The binder, a nanobody (VHH), covered a surface of short strands and adjoining loops on Bowman-Birk type proteinase inhibitor A4 from Hyacinthus orientalis. On this surface, aliphatic side chains lay among acidic, basic and amide groups.

Target sequence: WPPVEGRPSCKRCGACTRMWPPEANRCVCDDIVPQCHEGCSKCEKVDTRSGKPLYQCQSFEYYNCAA

Starting binder sequence: QVQLQESGGGLVQAGGSLRLSCTTSGFTFSIISLSWFRQAPGEEREFVGEIRSSGGSTRYADSVKGRFTISRDNAKNTFYLQMNSLKTEDTAVYYCARSFYIVDDDGRDYYEPWGQGTQVTVSS

The predicted pose of the binder on its target:
């Protein structure tokens, strides 16, 4: 798994894998952003009514999850 | 194409219990984080609680903490709101909505889509 220091942040982590050690886990992120991070393998547009395009990374990725 | 539908509302006496359901379709259920809201007549929609897609991370409004519990059943693609120790103040239309977090400028909760709502009436 990649080093913890280089991982993208996620404010609202969802489901995570159940791996050991904890750093080996990948999670889904509930954040919607103007642009998915470079390592996202499944970046999907979220249809908001705002007219501004927003995206969710829907793949399991290595994040630094906020509390 | 993506739909949420609430059910299980009705009339219940104060002190009683009721369980609401939110059935999902058109989603990958395992990645859904879901929130419950309620709206009494003449008032704004009020946050009730949230369950993250992990299924173990929940949070609740102070007004319902200890009385309401959110859960999910992955086999049925359904979320639940268990309401115990109901009060007349809990009378409202209850909605479920898919939860997101917008990381744009200041960061904020975002909810879409919404269900159509189910009426809960608590009589004294």
């Amino acid at each position: 798994w990649p080093p913890v220091e280089g991982r993208p942040s996620c404010k609202r982590c969802g489901a995570c894998t159940r791996m050991w050690p904890p750093e080996a886990n990948r999670c889904v992120c509930d954040d919607i952003v103007p642009q998915c991070h470079e390592g996202c393998s499944k970046c999907e547009k979220v249809d908001t009514r705002s007219g501004k395009p927003l995206y969710q990374c829907q793949s399991f990725e290595y994040y630094n999850c906020a509390a | 194409q993506v739909q949420l539908q609430e059910s299980g509302g009705g009339l219940v006496q104060a002190g009683g219990s009721l369980r609401l359901s939110c059935t999902t379709s058109g989603f990958t259920f395992s990645i859904i984080s879901l929130s419950w809201f309620r709206q009494a007549p003449g008032e704004e929609r009020e946050f009730v609680g949230e369950i993250r897609s992990s299924g173990g991370s929940t949070r609740y409004a102070d007004s319902v903490k200890g009385r309401f519990t959110i859960s999910r059943d992955n086999a049925k693609n359904t979320f639940y709101l268990q309401m115990n120790s109901l009060k007349t103040e809990d009378t409202a239309v209850y909605y479920c909505a898919r939860s997101f977090y917008i990381v744009d400028d200041d960061g904020r909760d975002y909810y879409e889509p919404w269900g159509q709502g189910t009426q809960v009436t608590v009589s004294s």

Every structure and binding outcome described here was computed rather than measured. Residues were numbered sequentially along each chain, not by an antibody scheme, and belong to the binder unless identified as the target's. Each mutant was made from, and compared with, the best design up to that point, termed the parent.

## Mutant 1: F100L

In CDR3, F100 rested against target I32, V46 and Q56. The predicted effect of F100L on binding was strongly favorable, and the mutant became the parent. Leucine only grazed target I32, V46 and T48, but the binder shifted, and R98 and E112 formed hydrogen bonds to the target backbone at D47 and R49, respectively. Bonds to target D30 and Q56 were lost. The smaller side chain may have permitted a better overall seating.

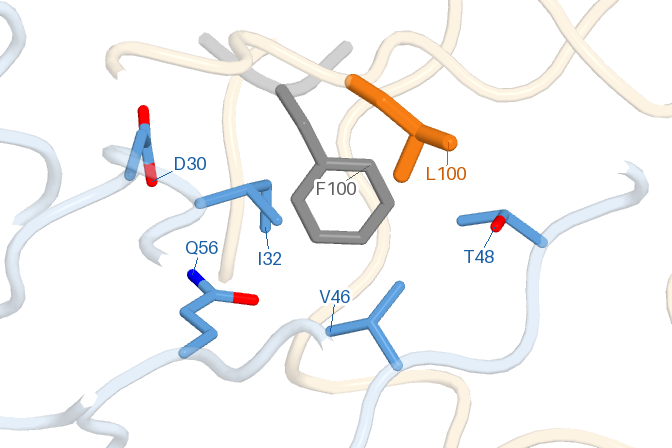
F100L near target I32, V46, T48 and Q56, with the old side chain gray, the new one orange and target residues blue. These views use one predicted model apiece and draw its polar contacts as dashes; a bond that most other predictions lack is treated as absent in the text.

## Mutant 2: I31Q+V103N+D109Q

I31 touched target Q58, V103 lay against target K11 and D31, and D109 formed a salt bridge with target R12. The I31Q+V103N+D109Q variant was expected to bind far less avidly than the parent. The three amides hydrogen-bonded to target Q58, D31 and R12, respectively. These bonds may not have repaid the cost of desolvating polar groups and losing an ion pair, although no change was isolated.

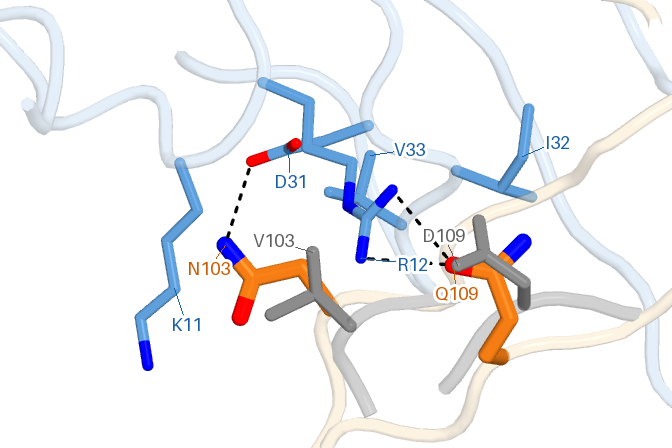
V103N and D109Q with target K11, R12 and D31.

## Mutant 3: Y101S

Y101 lay against target K11, R12 and D31, and its backbone paired with that of target I32. As a result of Y101S, much predicted affinity was lost. The binder could not be placed reliably, which suggested that the broad tyrosine ring had helped to anchor CDR3.

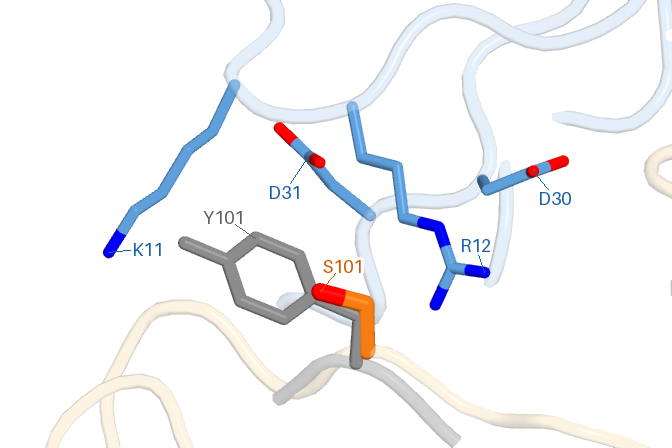
Y101S with target K11, R12, D30 and D31.

## Mutant 4: R98H

R98, at the base of CDR3, hydrogen-bonded to the backbone of target D47. In the R98H variant, modelled recognition of the target was essentially intact, and the parent was retained. Histidine made only marginal contact with target V46 and D47. New contacts from V2 to target D47, and from T28 to target K45 and D47, may have compensated.

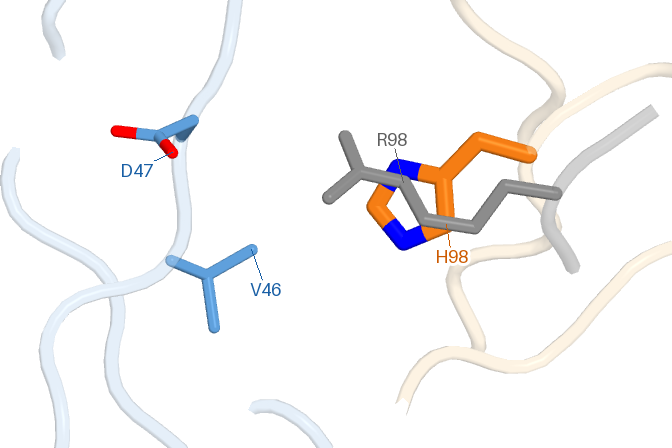
R98H beside target V46 and D47.

## Mutant 5: S33K+S53R+G55L

S33 in CDR1 brushed target D30; in CDR2, S53 hydrogen-bonded to that aspartate and G55 grazed target A15. In terms of predicted binding, S33K+S53R+G55L was a step backward from the parent. L55 settled against target A15, but R53 lost the hydrogen bond and K33 lay near target R12. Repulsion between these positive charges plausibly contributed.

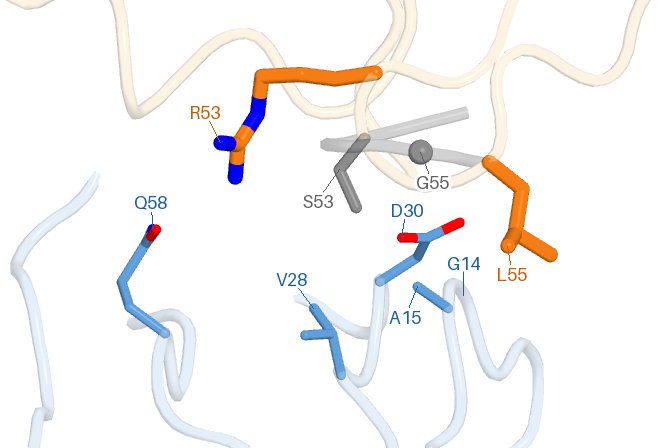
S53R and G55L with target A15, D30 and Q58.

## Mutant 6: Y101W

The parent's Y101 spanned target K11, R12 and D31. The computed effect of Y101W on binding was detrimental. Tryptophan kept the backbone pairing and contact with target R12 and D31, but not with target K11, and R52 lost its bond to target C13. The larger ring apparently fitted less well, so aromatic character alone seemed insufficient.

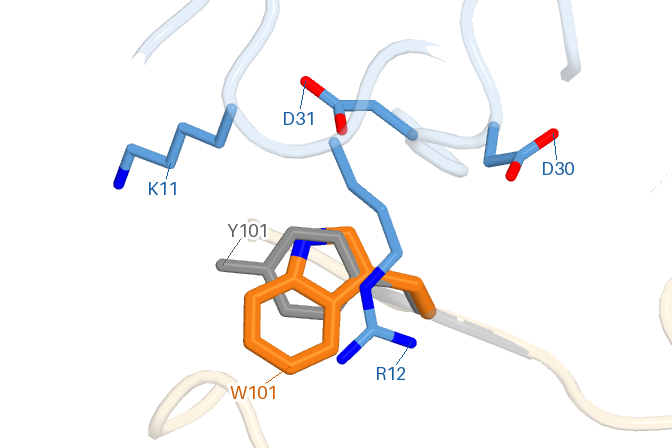
Y101W with target K11, R12, D30 and D31.

## Mutant 7: R52Y

R52 in CDR2 lay against target R12, despite their like charges, and hydrogen-bonded to the backbone of target C13. The R52Y variant was predicted to bind less avidly than the parent. Tyrosine scarcely reached target R12 and D30. The packing and hydrogen bond supplied by arginine probably outweighed any repulsion.

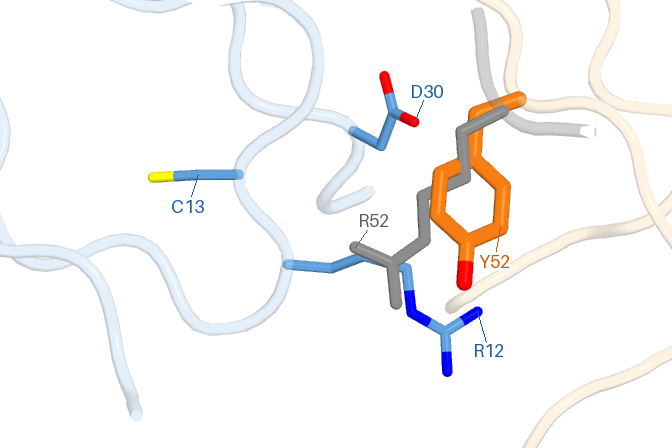
R52Y with target R12, C13 and D30.

## Mutant 8: I31Q+Y101D+E112Y

I31 touched target Q58, Y101 covered target K11, R12 and D31, and E112 in CDR3 engaged target T48 and R49. As a result of I31Q+Y101D+E112Y, predicted affinity was lost. The binder shifted, and D101 formed a salt bridge with target R12 while D109 lost its own. D101 also approached the like charge of target D30. These drawbacks may have outweighed the broader packing of Q31 and Y112.

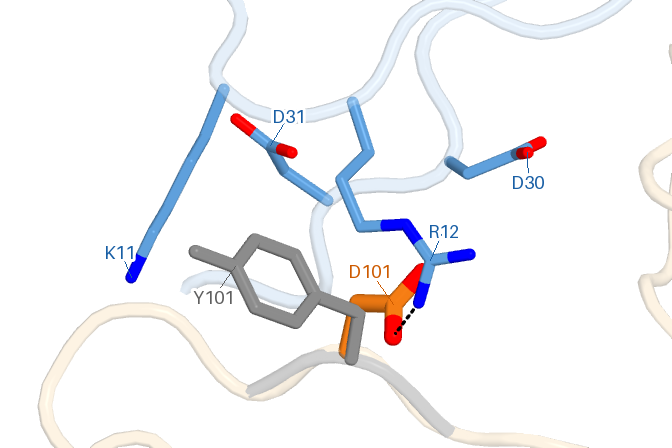
Y101D with target K11, R12, D30 and D31.

## Mutant 9: I31Y+D109S

I31 contacted target Q58, and D109 was ion-paired with target R12. In terms of modelled binding, I31Y+D109S was neither a gain nor a loss, and it was not carried forward. Y31 added contact with target V28 and a bond to the backbone of target Q58. Target R12 hydrogen-bonded to S109 and formed a salt bridge with binder E50, which may have stood in for D109.

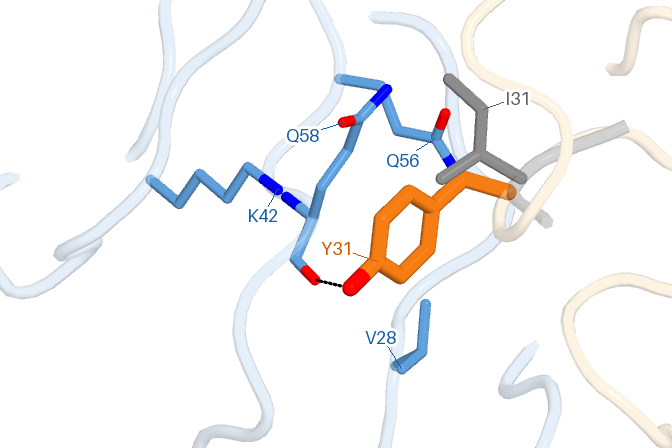
I31Y with target V28, K42, Q56 and Q58.

## Mutant 10: I31Y+I32Q+I102F

I31 touched target Q58, binder I32 had no consistent partner, and I102 nestled against target I32 and L54. The predicted effect of I31Y+I32Q+I102F on binding was strongly detrimental. Yet F102 kept both partners and added target T48, Y31 reached target V28, and Q32 skimmed target Q56. The contacts did not explain the loss.

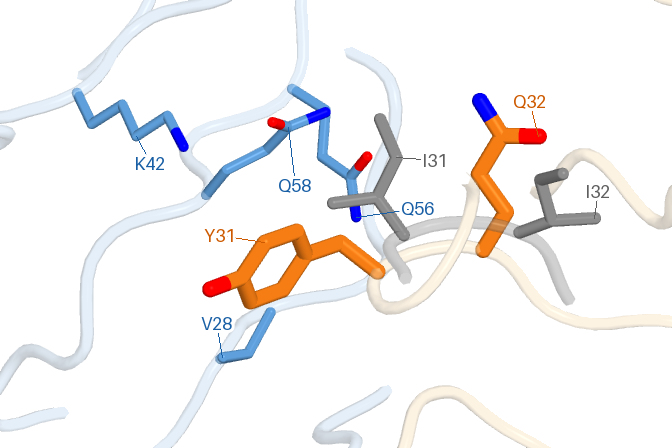
I31Y and I32Q with target V28, Q56 and Q58.

## Mutant 11: I31Q+V103R+E112W

I31 met target Q58, V103 met target K11 and D31, and E112 bonded to the backbone of target R49. The I31Q+V103R+E112W variant was expected to bind far less avidly than the parent. R103 gained a salt bridge with target D31 and bonds to target S9, but Y101 lost contact with target K11 and D31, and W112 lacked the hydrogen bond. The long arginine may have displaced the neighboring tyrosine.

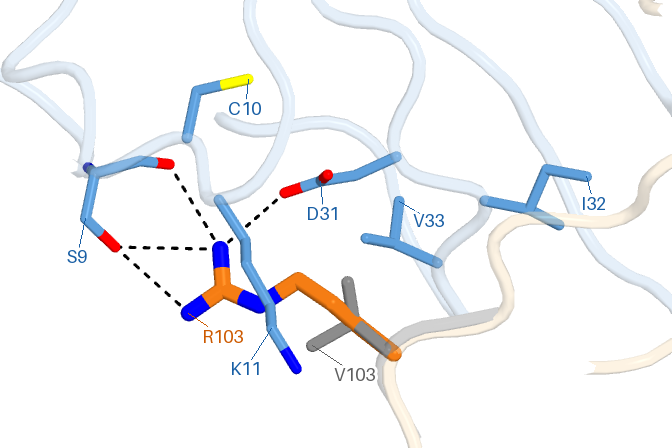
V103R with target S9, K11, D31 and V33.

## Mutant 12: R98H+I102V+V103A

R98 bonded to target D47, I102 contacted target I32 and L54, and V103 contacted target K11 and D31. As a result of R98H+I102V+V103A, computed affinity fell sharply. No dependable binding geometry emerged. Because R98H alone had been neutral, shortening the two aliphatic side chains was the likelier cause.

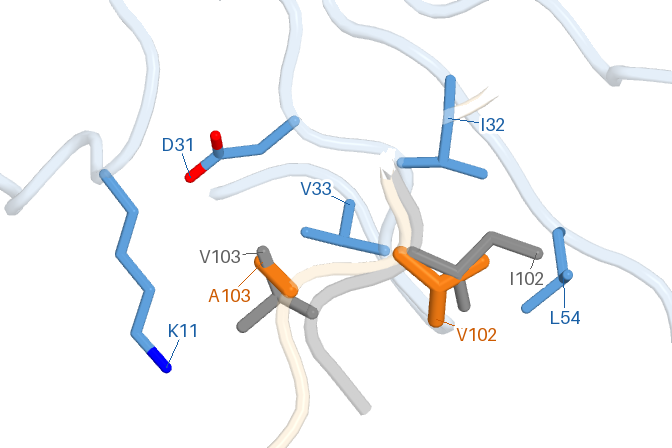
I102V and V103A with target K11, D31, I32 and L54.

## Mutant 13: F29Q+I31Y+I32P

In CDR1, F29 and I32 made no persistent target contact, while I31 touched target Q58. In the F29Q+I31Y+I32P variant, predicted recognition was better, and it became the parent. Q29 contacted target V46 and hydrogen-bonded to target Q56; T28 bonded to the backbone of target K45, and S30 to target E44. Y31 made little contact and P32 none consistently, although proline may have shaped the loop.

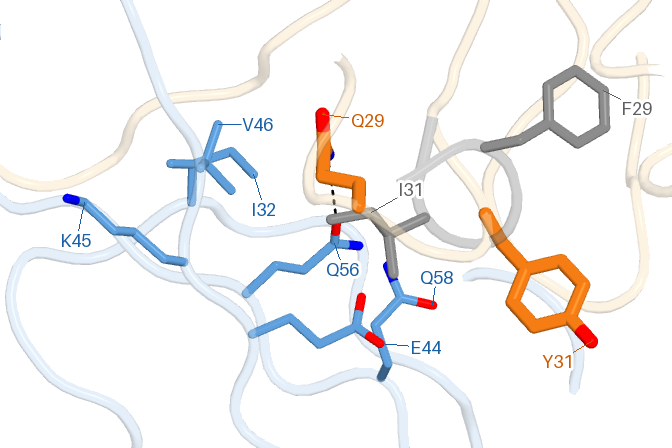
F29Q and I31Y near target V46, Q56 and Q58, with the old binder superposed on the new pose.

## Mutant 14: Q29F+Y31I+E112S

Q29 engaged target V46 and Q56, Y31 grazed target Q58, and E112 held target T48 and R49. In terms of predicted binding, Q29F+Y31I+E112S was a large step backward. The binder moved, placing F29 against target V28, Q58, S59 and F60. I31 and S112 had no stable partners, and the bonds from T28 and S30 to target K45 and E44 disappeared. Aromatic packing apparently could not replace the polar contacts of two loops.

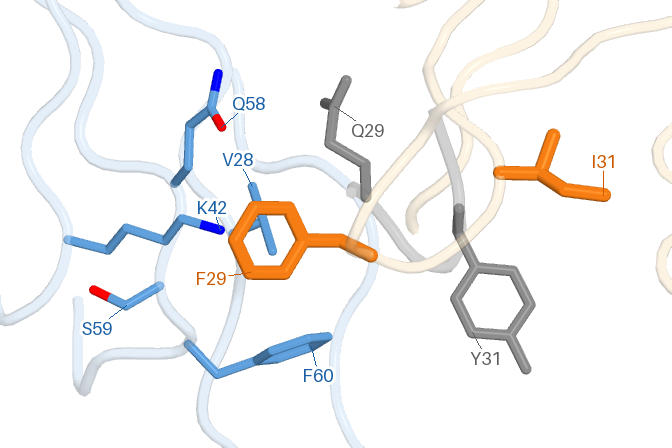
Q29F and Y31I near target V28, Q58 and F60, with the old binder superposed on the new pose.

## Mutant 15: R98K

R98 still hydrogen-bonded to the backbone of target D47. The modelled effect of R98K on binding was detrimental. Lysine only brushed target V46 and D47, and S30 lost its bonds to target E44. Positive charge alone seemed insufficient. However, histidine had given up the same backbone bond without penalty in an earlier parent, so that loss was an incomplete explanation.

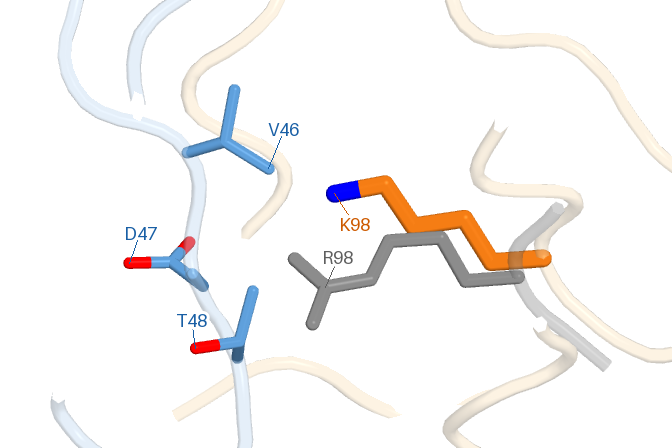
R98K with target V46, D47 and T48.

## Mutant 16: T28K+V103L+D104A

T28 bonded to the backbone of target K45, V103 touched target K11 and D31, and D104 formed a salt bridge with target K52. The T28K+V103L+D104A variant was predicted to bind far less avidly than the parent. K28 paired with target D47 and L103 added target V33, but salt bridges from D104 to target K52 and from R52 to target D30 were lost, perhaps outweighing those gains.

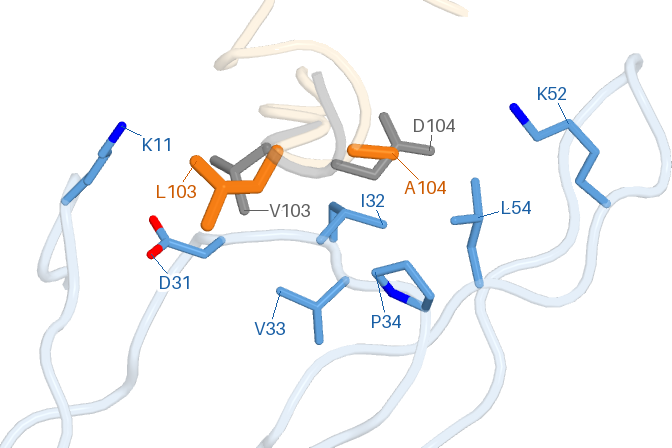
V103L and D104A with target D31, V33, P34 and K52.

## Mutant 17: G55M+E112Q

G55 grazed target A15, while E112 lay against target T48 and R49 and bonded to the latter's backbone. As a result of G55M+E112Q, predicted affinity was gained, and the mutant became the parent. M55 covered target G14, S54 paired with the backbone of target A15, and Q112 bonded to that of target T48. Closer engagement of CDR2 and the relocated bond may both have helped, despite the loss of contacts from S30 to target E44.

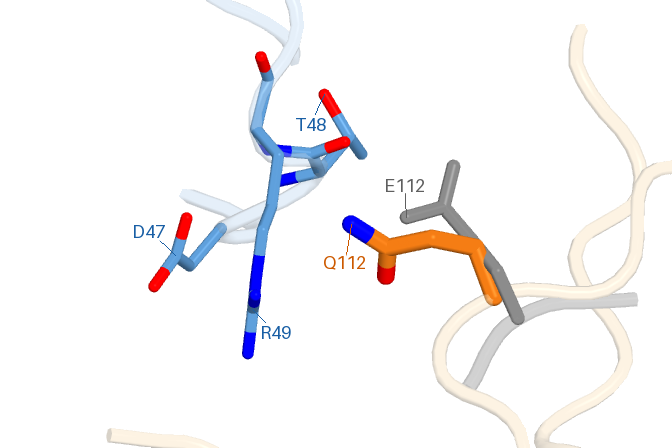
E112Q with target D47, T48 and R49.

## Mutant 18: S30N+R52Y

S30 hydrogen-bonded to target K42 and Q58; R52 contacted target R12 and C13 and formed a salt bridge with target D30. In the S30N+R52Y variant, computed recognition was much poorer. N30 bonded only to target Q58, Y52 retained only packing against target R12, and S54 lost its bonds to target A15 and D30. As in mutant 7, removal of the arginine probably contributed.

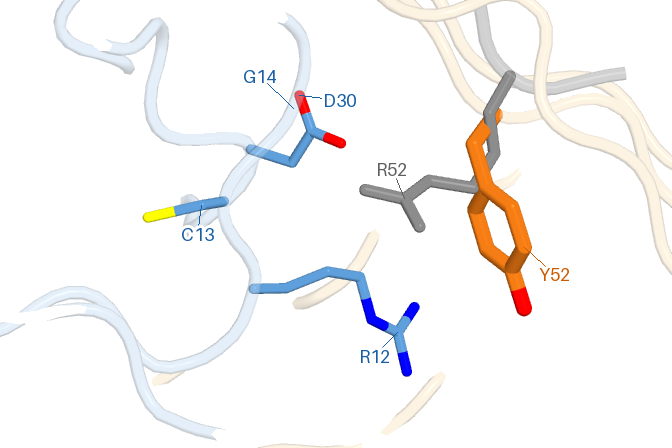
R52Y with target R12, C13, G14 and D30.

## Mutant 19: D104N

D104 in CDR3 was ion-paired with target K52. In terms of predicted binding, D104N was a step backward from the parent. Asparagine rested on target P34 instead, and I102 lost contact with target L54. Since the two side chains are similar in size, the negative charge was probably what mattered.

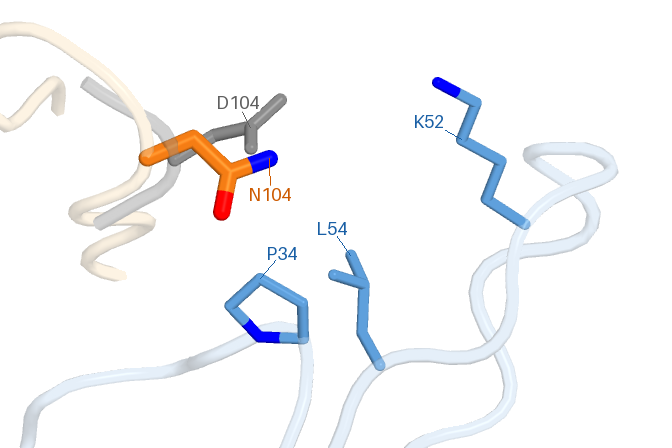
D104N with target P34, K52 and L54.

## The final design and the target's preferences

The best design overall was mutant 17, which carried F29Q+I31Y+I32P+G55M+F100L+E112Q. It was predicted to bind far better than the starting binder, and its interface was modelled with confidence.

Final binder sequence: QVQLQESGGGLVQAGGSLRLSCTTSGFTQSYPSLSWFRQAPGEEREFVGEIRSSMGSTRYADSVKGRFTISRDNAKNTFYLQMNSLKTEDTAVYYCARSLYIVDDDGRDYYQPWGQGTQVTVSS

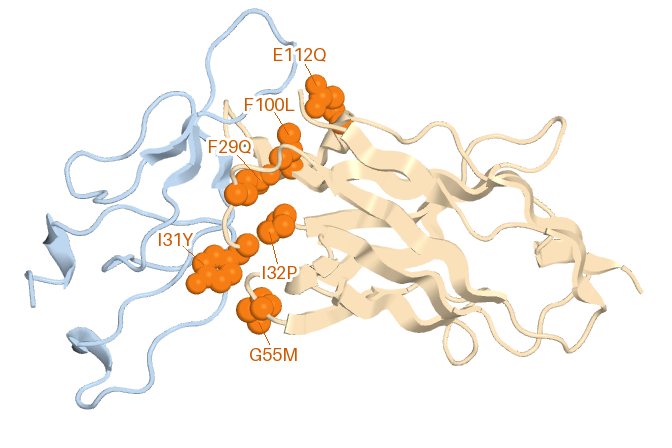
The final complex, with the target pale blue, the binder pale orange and side chains that differ from the start as orange spheres.

The predictions favored a CDR3 core in which positions 101 and 103 paired with the backbone of target I32. Leucine was preferred to phenylalanine at 100, and tyrosine to serine or tryptophan at 101. Isoleucine at 102 and valine at 103 supplied aliphatic packing; every mutant that altered either fared far worse, although always with other changes present.

Around this core, the predictions favored aspartate at 104 for target K52 and arginine at 52 for target C13 and D30. Arginine at 98 was preferred to lysine, while histidine was tolerated in an earlier parent. D109 paired with target R12 but appeared replaceable when E50 took over. A CDR1 bearing Q29, Y31 and P32 was favored as a set, as was M55 together with Q112.

The predictions disfavored trimming the CDR3 core at 101 to 103, neutralizing D104, replacing R52 with tyrosine and, in one combined mutant, adding positive charge at 33 and 53. Additional contacts were no guarantee of better predicted binding, particularly when they came at the expense of established ones.